The target was a RidA family protein, with this sequence: MTIERIRVKTRSSPVLRHNDTVYLTGQIGEGATVTEQTKSCLARIDALLAEVGTDKRHLLQATIWLADMGDYDAVNEVWDAWVPEGCAPVRSCGEVSVLDPNSRVEIIIIAAMPAA

The starting antibody Fv, with VH and VL each numbered sequentially, was: VH: DVQLQESGPSLVKPSQTLSLTCSVTGDSVSDGSWSWIRKFPGNRLEYMGYVNLAGKTYYNPSLKSRISITRDTSKNQYYLDLNSVTTEDTATYYCANLRRYYWGQGTLVTVSA VL: DIVLTQSPATLSVTPGNSVSLSCRASQSVEILLHWYQQKSHESPRLLIKYISKLESGIPSRFSGSGSGTDFTLSINSVETEDFGMYFCQQGEDKPFTFGGGTKLEIK

This is the structural model for those sequences.
């Protein structure tokens, strides 16, 4: 059983691998609109998955936190275009008290490593 | 305020290609998922397909070999081409975004000799 | 394809009375069921999304209910501007599909 923590910080690890499972800390993105923030957030997730040798075809679980459920449709429009056909993870989306005043979306990913 | 407007011919001959344009204002074509939907005489609605913000397309299997949906982000437009039309393709054609619930006014296209 | 069956096909009502329109799905559409109104020579207008969420600017006399495969659009105290066609639409599975419609007309 092996736990590999990448760039460990005091309170959290941005990326953690346990055997064949990868855990990402919650990701936020930048942008003036929730559409831009969601695109930025997913691009950061793509980069982190690639850093450890996997990709969005190997998603297991996604949790989406919204500051306001009124953004549900806009976030889903971006999400649905990003997810590869047939590779949708288990998913939950809900409203939470916001992290910082400018963030409207945060996405938490668990993914698998590709088969050897 | 997002507005969608269909344009193109109102009459097309059988065996030709039906080509329509949707002009989008108030939103960027690169930021959305843009669909074509048609309403036949008798009020039956049929979802035809989309092009999404990643540029990927989906086509209703009933139309798969005949339909093409494309976009031009510099003109903020997206397009429908429906090949080899017959009189059964006579319908009102709508451009739409079904994730944001935007619809155009619709344009009647009659397929007739 | 998920088939949406609307009933009745036509509903005649005197203004001021209340009505309910039915939409039944051939398999579960979860919460991805929306209701549209379409008047003659107009584009469809969203009334209710996700079964029961009233769209901004739509009068509160409209409401939606149901779950899974059985859905209802209710109009309390129908007004003359409410006459027209009503469609349900599912977004759970591609191709997305629409009901055959219910025509609401003056009695």
């Amino acid at each position: 059983m092996t736990i590999e923590r990448i760039r460990v910080k005091t309170r959290s690890s941005p990326v953690l691998r346990h055997n064949d499972t990868v855990y990402l800390t919650g990701q936020i993105g930048e942008g003036a609109t929730v559409t831009e923030q969601t695109k930025s957030c997913l691009a950061r997730i793509d980069a982190l998955l690639a850093e450890v040798g996997t990709d969005k075809r190997h998603l297991l679980q996604a949790t989406i936190w919204l500051a306001d459920m009124g953004d549900y449709d806009a976030v889903n429009e971006v999400w649905d275009a990003w997810v590869p056909e047939g590779c949708a993870p288990v998913r939950s989306c809900g409203e939470v008290s916001v992290l910082d005043p400018n963030s409207r979306v945060e996405i938490i990913i668990i993914a698998a490593m590709p088969a050897a | 305020d997002v507005q969608l407007q269909e344009s193109g011919p109102s009459l097309v001959k059988p065996s030709q290609t039906l080509s329509l344009t949707c002009s989008v204002t108030g939103d960027s074509v690169s930021d959305g998922s843009w669909s074509w939907i048609r309403k036949f005489p008798g009020n039956r609605l049929e979802y035809m397909g989309y092009v999404n913000l990643a540029g990927k397309t989906y086509y209703n299997p009933s139309l798969k070999s005949r339909i093409s949906i494309t976009r031009d982000t510099s003109k903020n437009q997206y397009y429908l081409d429906l090949n080899s039309v017959t009189t059964e393709d006579t319908a009102t054609y709508y451009c739409a975004n079904l994730r944001r619930y935007y619809w155009g006014q619709g344009t009647l296209v009659t397929v007739s000799a | 394809d998920i088939v949406l069956t609307q009933s009745p096909a036509t509903l005649s009502v005197t203004p001021g009375n209340s009505v309910s329109l039915s939409c039944r799905a051939s398999q579960s559409v979860e919460i991805l069921l929306h209701w549209y109104q379409q008047k003659s020579h107009e584009s469809p207008r969203l009334l209710i999304k996700y079964i029961s969420k009233l769209e901004s600017g739509i009068p509160s006399r409209f409401s939606g209910s149901g779950s899974g495969t059985d859905f209802t659009l209710s109009i309390n105290s129908v007004e003359t501007e409410d006459f027209g066609m009503y469609f349900c639409q599912q977004g759970e599975d591609k191709p997305f599909t629409f009901g055959g419609g219910t025509k609401l007309e003056i009695k």

All structures here were computed, and every statement about binding is a prediction from those models, not a measurement.

The first round changed VH Ser30 to Lys. The serine's backbone had hydrogen-bonded to target Lys39. Predicted affinity rose, and the variant became the current lead. The contacts did not explain why, since the hydrogen bond disappeared and two positive charges now lay close together.

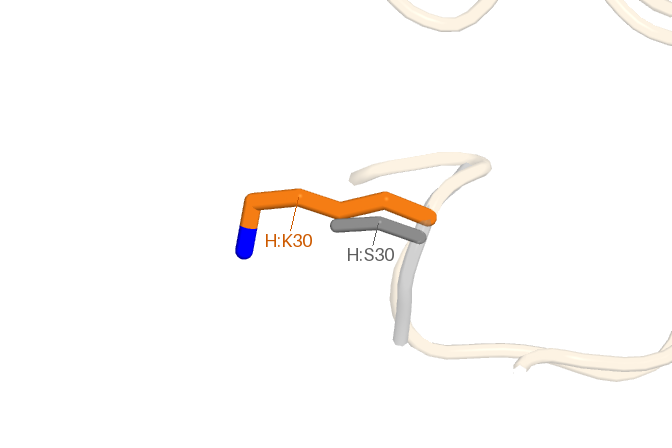
VH Ser30 to Lys, with no target residue near enough to draw; close-ups show old side chains in gray, new ones in orange and target residues in blue. These views use one predicted model apiece and draw its polar contacts as dashes; the discussion ignores those that don't recur across predictions.

Round two paired VH Asp31 to Ser with VH Ala54 to Asn. Asp31 had formed a salt bridge with target Lys39, while Ala54 grazed target Ala81. The pair came out far behind in the prediction and was dropped. The variant could not be placed reliably on the target, possibly because it had lost the charge that paired with Lys39.

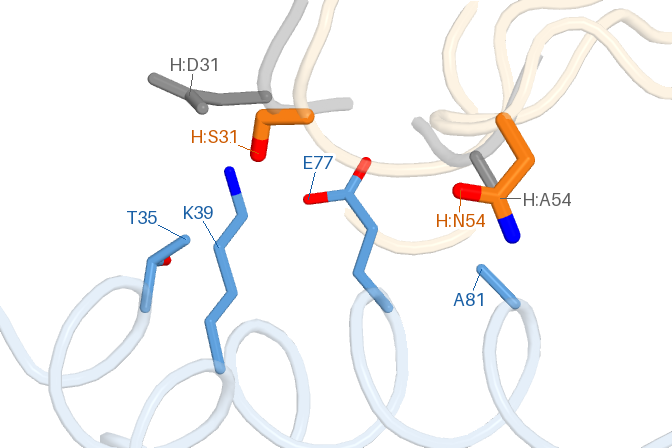
VH Asp31 to Ser and Ala54 to Asn, overlaid on the earlier pose, with target Thr35, Lys39, Glu77 and Ala81.

Next came VH Leu53 to Ile and VL Tyr50 to Val. The leucine had rested against target Glu77, Val78 and Ala81; the tyrosine had contacted target Tyr72 and hydrogen-bonded to Asp73. This variant was expected to be a stronger binder, and both mutations were kept. Ile53 retained Glu77 and Val78, while Val50 only brushed target Met69 and Gly70. Elsewhere, VH Arg99 gained a salt bridge to Asp73, and VH Lys30 no longer crowded target Lys39, so the benefit may have come indirectly from better charge pairing.

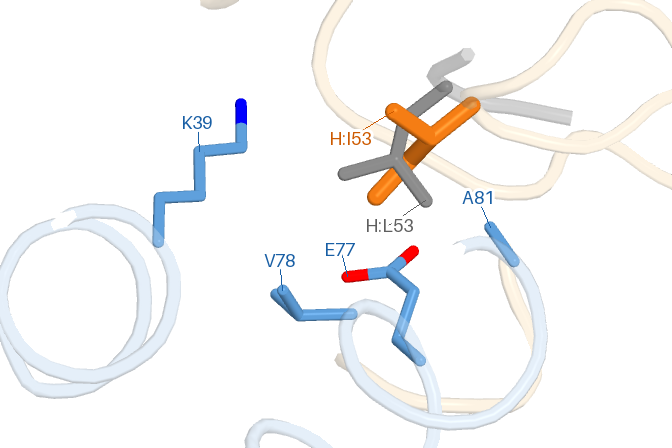
VH Leu53 to Ile, beside target Lys39, Glu77, Val78 and Ala81.

Round four changed VH Ile53 to Tyr, at the contact with target Glu77 and Val78, and VH Arg100 to Asn, at a salt bridge with Glu77. Predicted affinity fell sharply, and the current lead stood. No dependable binding geometry emerged; the bulky ring or the missing charge could have been responsible.

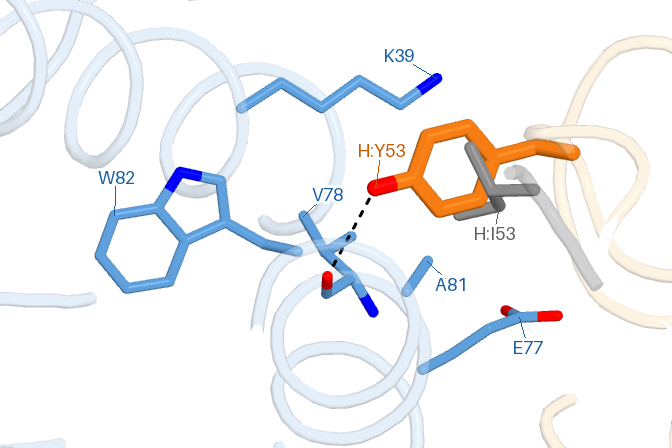
VH Ile53 to Tyr, with target Lys39, Glu77, Val78, Ala81 and Trp82.

Round five combined VH Arg99 to Tyr with VL Leu32 to Thr. The arginine had lain against target Glu77 and formed salt bridges with Asp73 and Asp80, and the leucine had touched target Tyr72. The pair was predicted to boost binding and was carried forward. Tyr99 stretched along target Asp73, Asn76, Glu77 and Asp80, hydrogen-bonding to the last, while Thr32 made only glancing contact. VH Arg100 also settled against target Ala74 and Glu77. Broader coverage of the helix may have outweighed the lost salt bridges, though neither mutation was tested alone.

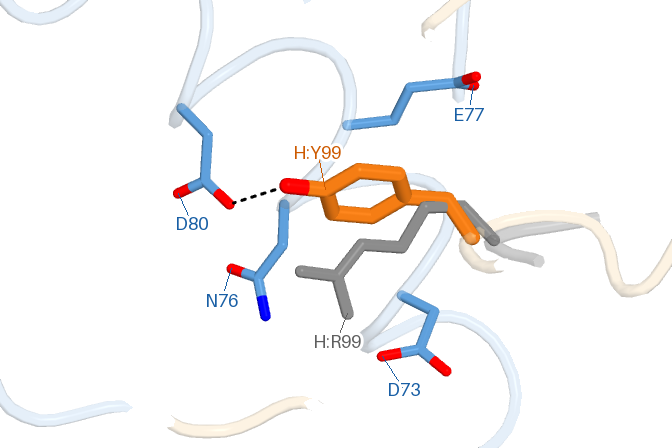
VH Arg99 to Tyr, with target Asp73, Asn76, Glu77 and Asp80.

In round six, the mutations were VH Asn52 to Asp and VL Glu92 to Ser. Asn52 had leaned on target Ala81, whereas Glu92 had no consistent partner. Predicted affinity was essentially unchanged, and neither was adopted. The similarly shaped Asp52 kept the Ala81 contact and Ser92 stayed unengaged, which probably explains the tie despite a new hydrogen bond from VH Lys56 to the Ala81 backbone.

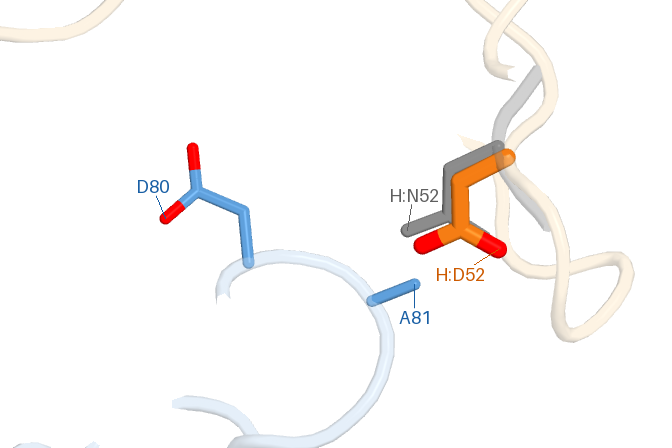
VH Asn52 to Asp, near target Asp80 and Ala81.

Round seven took VH Tyr99 to Leu and VH Tyr101 to Arg. Both rings had lain against the target, hydrogen-bonding to its Asp80 and Asp73, respectively. The result was expected to be a much weaker binder and was discarded. It had no trustworthy pose, suggesting that extra positive charge could not replace the two rings and their hydroxyls, even on an acidic surface.

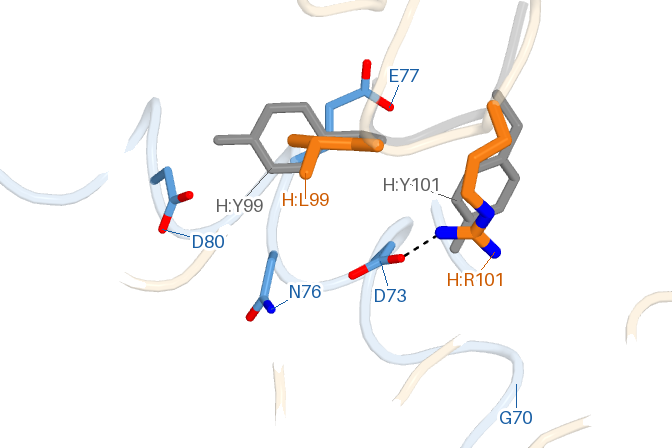
VH Tyr99 to Leu and Tyr101 to Arg, with target Gly70, Asp73, Asn76, Glu77 and Asp80.

VH Asp31 to Phe and VH Ala54 to Arg followed, revisiting the salt bridge to target Lys39 and the light touch on target Ala81. Predicted affinity fell, so the current lead remained. Arg54 made fuller contact with Ala81, but Phe31 merely skimmed target Lys39 and Glu77. As in round two, losing the salt bridge was a plausible cause, although position 54 changed both times.

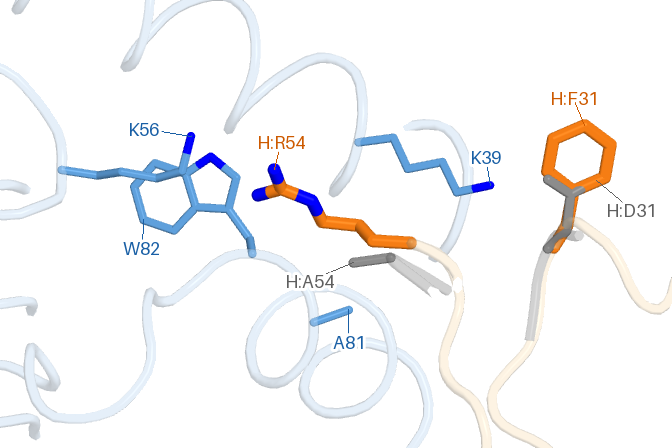
VH Asp31 to Phe and Ala54 to Arg, with target Lys39, Lys56, Ala81 and Trp82.

Round nine made a single reversion, VL Val50 to Tyr. In the current lead, the valine scarcely reached target Met69 and Tyr72. The prediction came out about level, and valine stayed. The tyrosine recovered its Tyr72 contact and its hydrogen bond to target Asp73, and VL Lys49 formed a salt bridge with Asp73. However, the pose shifted and VH Tyr99 and Arg100 lost some packing, so gains and losses apparently cancelled.

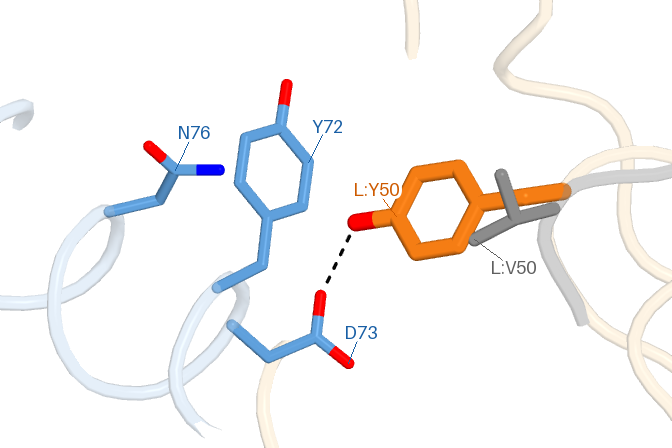
VL Val50 to Tyr, with the old binder overlaid on the new pose, near target Tyr72, Asp73 and Asn76.

Round ten introduced VH Gly32 to Arg and VH Ser33 to Tyr. The glycine had just reached target Glu77, to which the serine's backbone hydrogen-bonded. These mutations were predicted to diminish binding and were set aside. Arg32 formed a salt bridge with Glu77, and Tyr33 reached target Asp80 and Ala81, but VH Asp31 lost its salt bridge and VH Asn52 and Ile53 lost contacts. The larger residues seemed to gain their grip at their neighbors' expense.

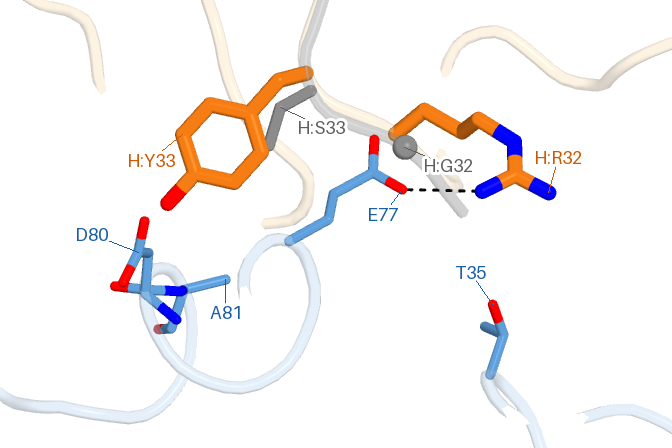
VH Gly32 to Arg and Ser33 to Tyr, with target Thr35, Glu77, Asp80 and Ala81.

Round eleven tried VH Ser33 to Leu, at that same backbone bond, with VL Lys53 to Arg. The lysine had touched target Met69 and formed salt bridges with Asp68 and Glu95. The variant fell far behind in the prediction and was not kept. Both positions preserved their interactions, and Leu33 added contact with target Glu77. VH Arg100 slipped off target Ala74, but the contacts hardly explained so large a drop.

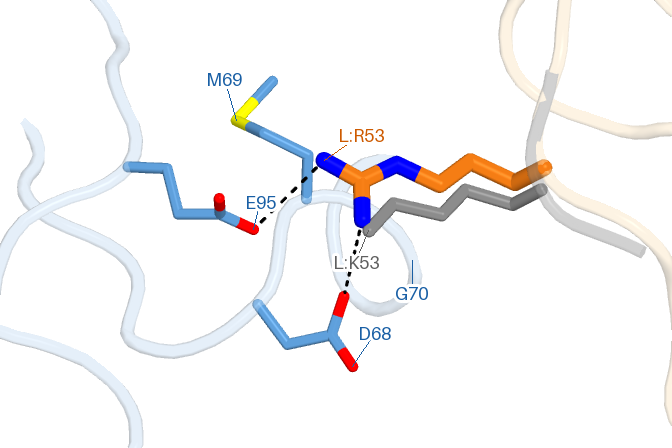
VL Lys53 to Arg, among target Asp68, Met69, Gly70 and Glu95.

Then came VH Ile53 to Leu and VL Thr32 to Arg. The isoleucine had sat against target Glu77 and Val78, the threonine at the fringe of target Tyr72 and Asp73. A weaker binder was predicted, leaving the current lead in place. Leu53 regained target Ala81, and Arg32 contacted Tyr72 and paired with Asp73. VH Tyr99, though, lost its packing against target Asp80, which may have cost more than the additions returned.

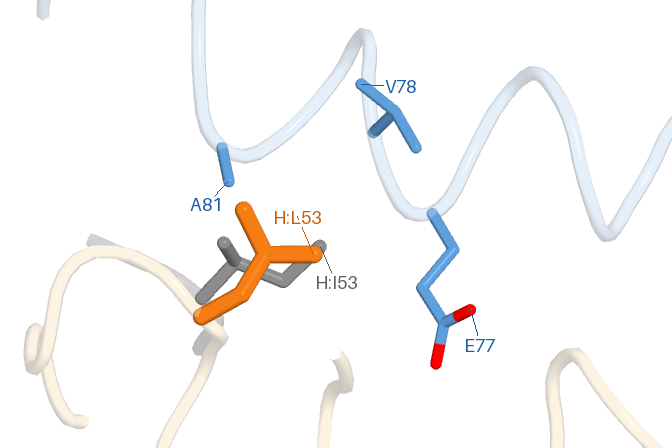
VH Ile53 to Leu, beside target Glu77, Val78 and Ala81.

Round thirteen changed VH Ile53 to Phe and VH Tyr99 to Lys, replacing the residues that covered target Val78 and the helical face from Asp73 to Asp80. Predicted affinity dropped steeply, and both were rejected. Phe53 touched target Lys39, Val78 and Ala81 but left Glu77, while Lys99 reached only Asp73 and Glu77. Losing the tyrosine's hold on Asn76 and Asp80 probably hurt, and a ring at 53 may also have fitted poorly.

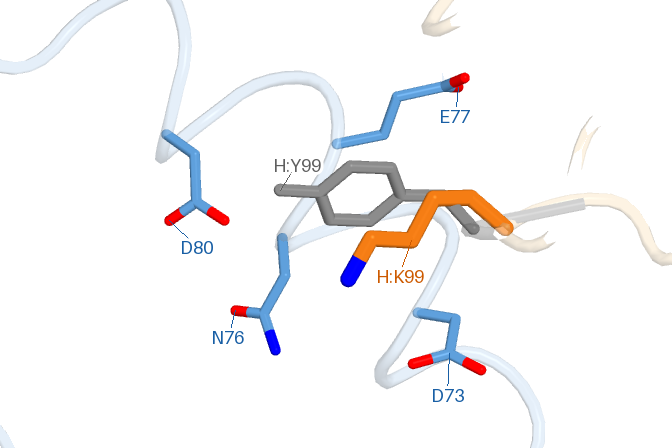
VH Tyr99 to Lys, with target Asp73, Asn76, Glu77 and Asp80.

Round fourteen brought VH Asn97 to Gln and VH Tyr101 to His. Asn97 had hydrogen-bonded to target Glu77, and Tyr101 had both bonded to and rested on target Asp73. The pair came out behind in the prediction and was dropped. Both hydrogen bonds survived, but His101 lacked the tyrosine's packing, and VH Arg100 lost packing against target Ala74 and Glu77. Close fit appeared to matter alongside hydrogen bonding.

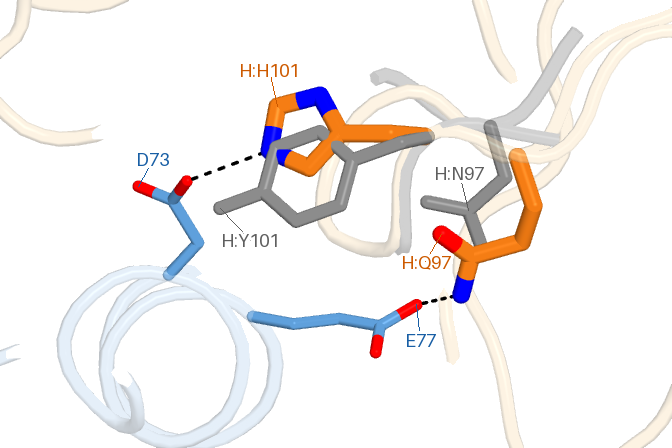
VH Asn97 to Gln and Tyr101 to His, with target Asp73 and Glu77.

Round fifteen combined VH Ser33 to Asn with VL Val50 to Tyr. The serine had offered its backbone to target Glu77, and the valine had lightly touched target Met69 and Tyr72. Predicted affinity rose, making this the current lead. Asn33 kept the backbone bond, nestled against Glu77 and added a hydrogen bond to that residue's backbone, while Tyr50 again engaged target Tyr72 and Asp73. Because Tyr50 alone had been neutral, the gain likely came from Asn33, by itself or together with the tyrosine.

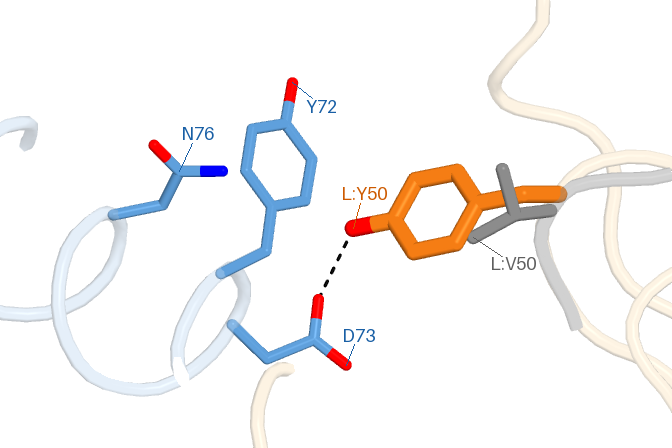
VL Val50 to Tyr, with the previous binder superimposed on the new pose, beside target Tyr72, Asp73 and Asn76.

That design was the best overall and was expected to be a far stronger binder than the start. It carried VH Lys30, Asn33, Ile53 and Tyr99, plus VL Thr32, with VL Tyr50 restored: VH: DVQLQESGPSLVKPSQTLSLTCSVTGDSVKDGNWSWIRKFPGNRLEYMGYVNIAGKTYYNPSLKSRISITRDTSKNQYYLDLNSVTTEDTATYYCANLYRYYWGQGTLVTVSA VL: DIVLTQSPATLSVTPGNSVSLSCRASQSVEITLHWYQQKSHESPRLLIKYISKLESGIPSRFSGSGSGTDFTLSINSVETEDFGMYFCQQGEDKPFTFGGGTKLEIK

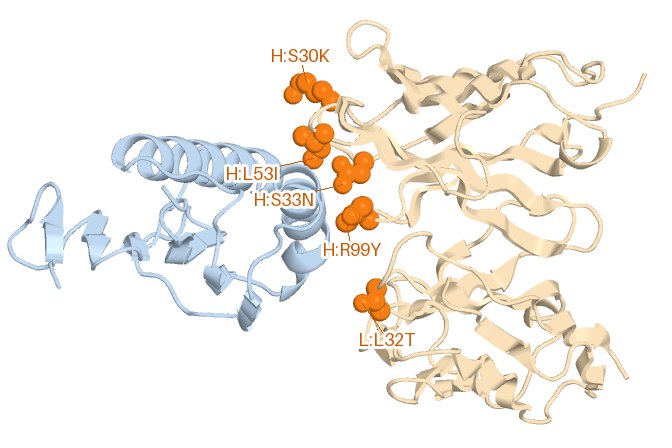
The final complex, with the target in pale blue, the binder in pale orange and side chains that differ from the start as orange spheres.

Taken together, the predictions favored a binder that gripped the target's acidic helix at Asp73, Glu77 and Asp80. VH Asn33, Asn97 and Arg100 surrounded Glu77 with hydrogen bonds and a positive charge, while tyrosines at VH 99 and 101 supplied both packing and hydrogen bonds to the aspartates. An aliphatic isoleucine at VH 53 suited target Val78, and VL 50 accepted tyrosine or valine. Salt bridges completed the site, from VH Asp31 to target Lys39, VL Lys49 to target Asp73, and VL Lys94 to target Glu85.

The predictions disfavored variants that removed VH Asp31, replaced VH Tyr99 or Tyr101, put a ring at VH 53, or placed leucine or tyrosine at VH 33, although each of those changes came with a second mutation. Added positive charge was no dependable route to higher predicted affinity, and neither were new contacts that displaced existing ones.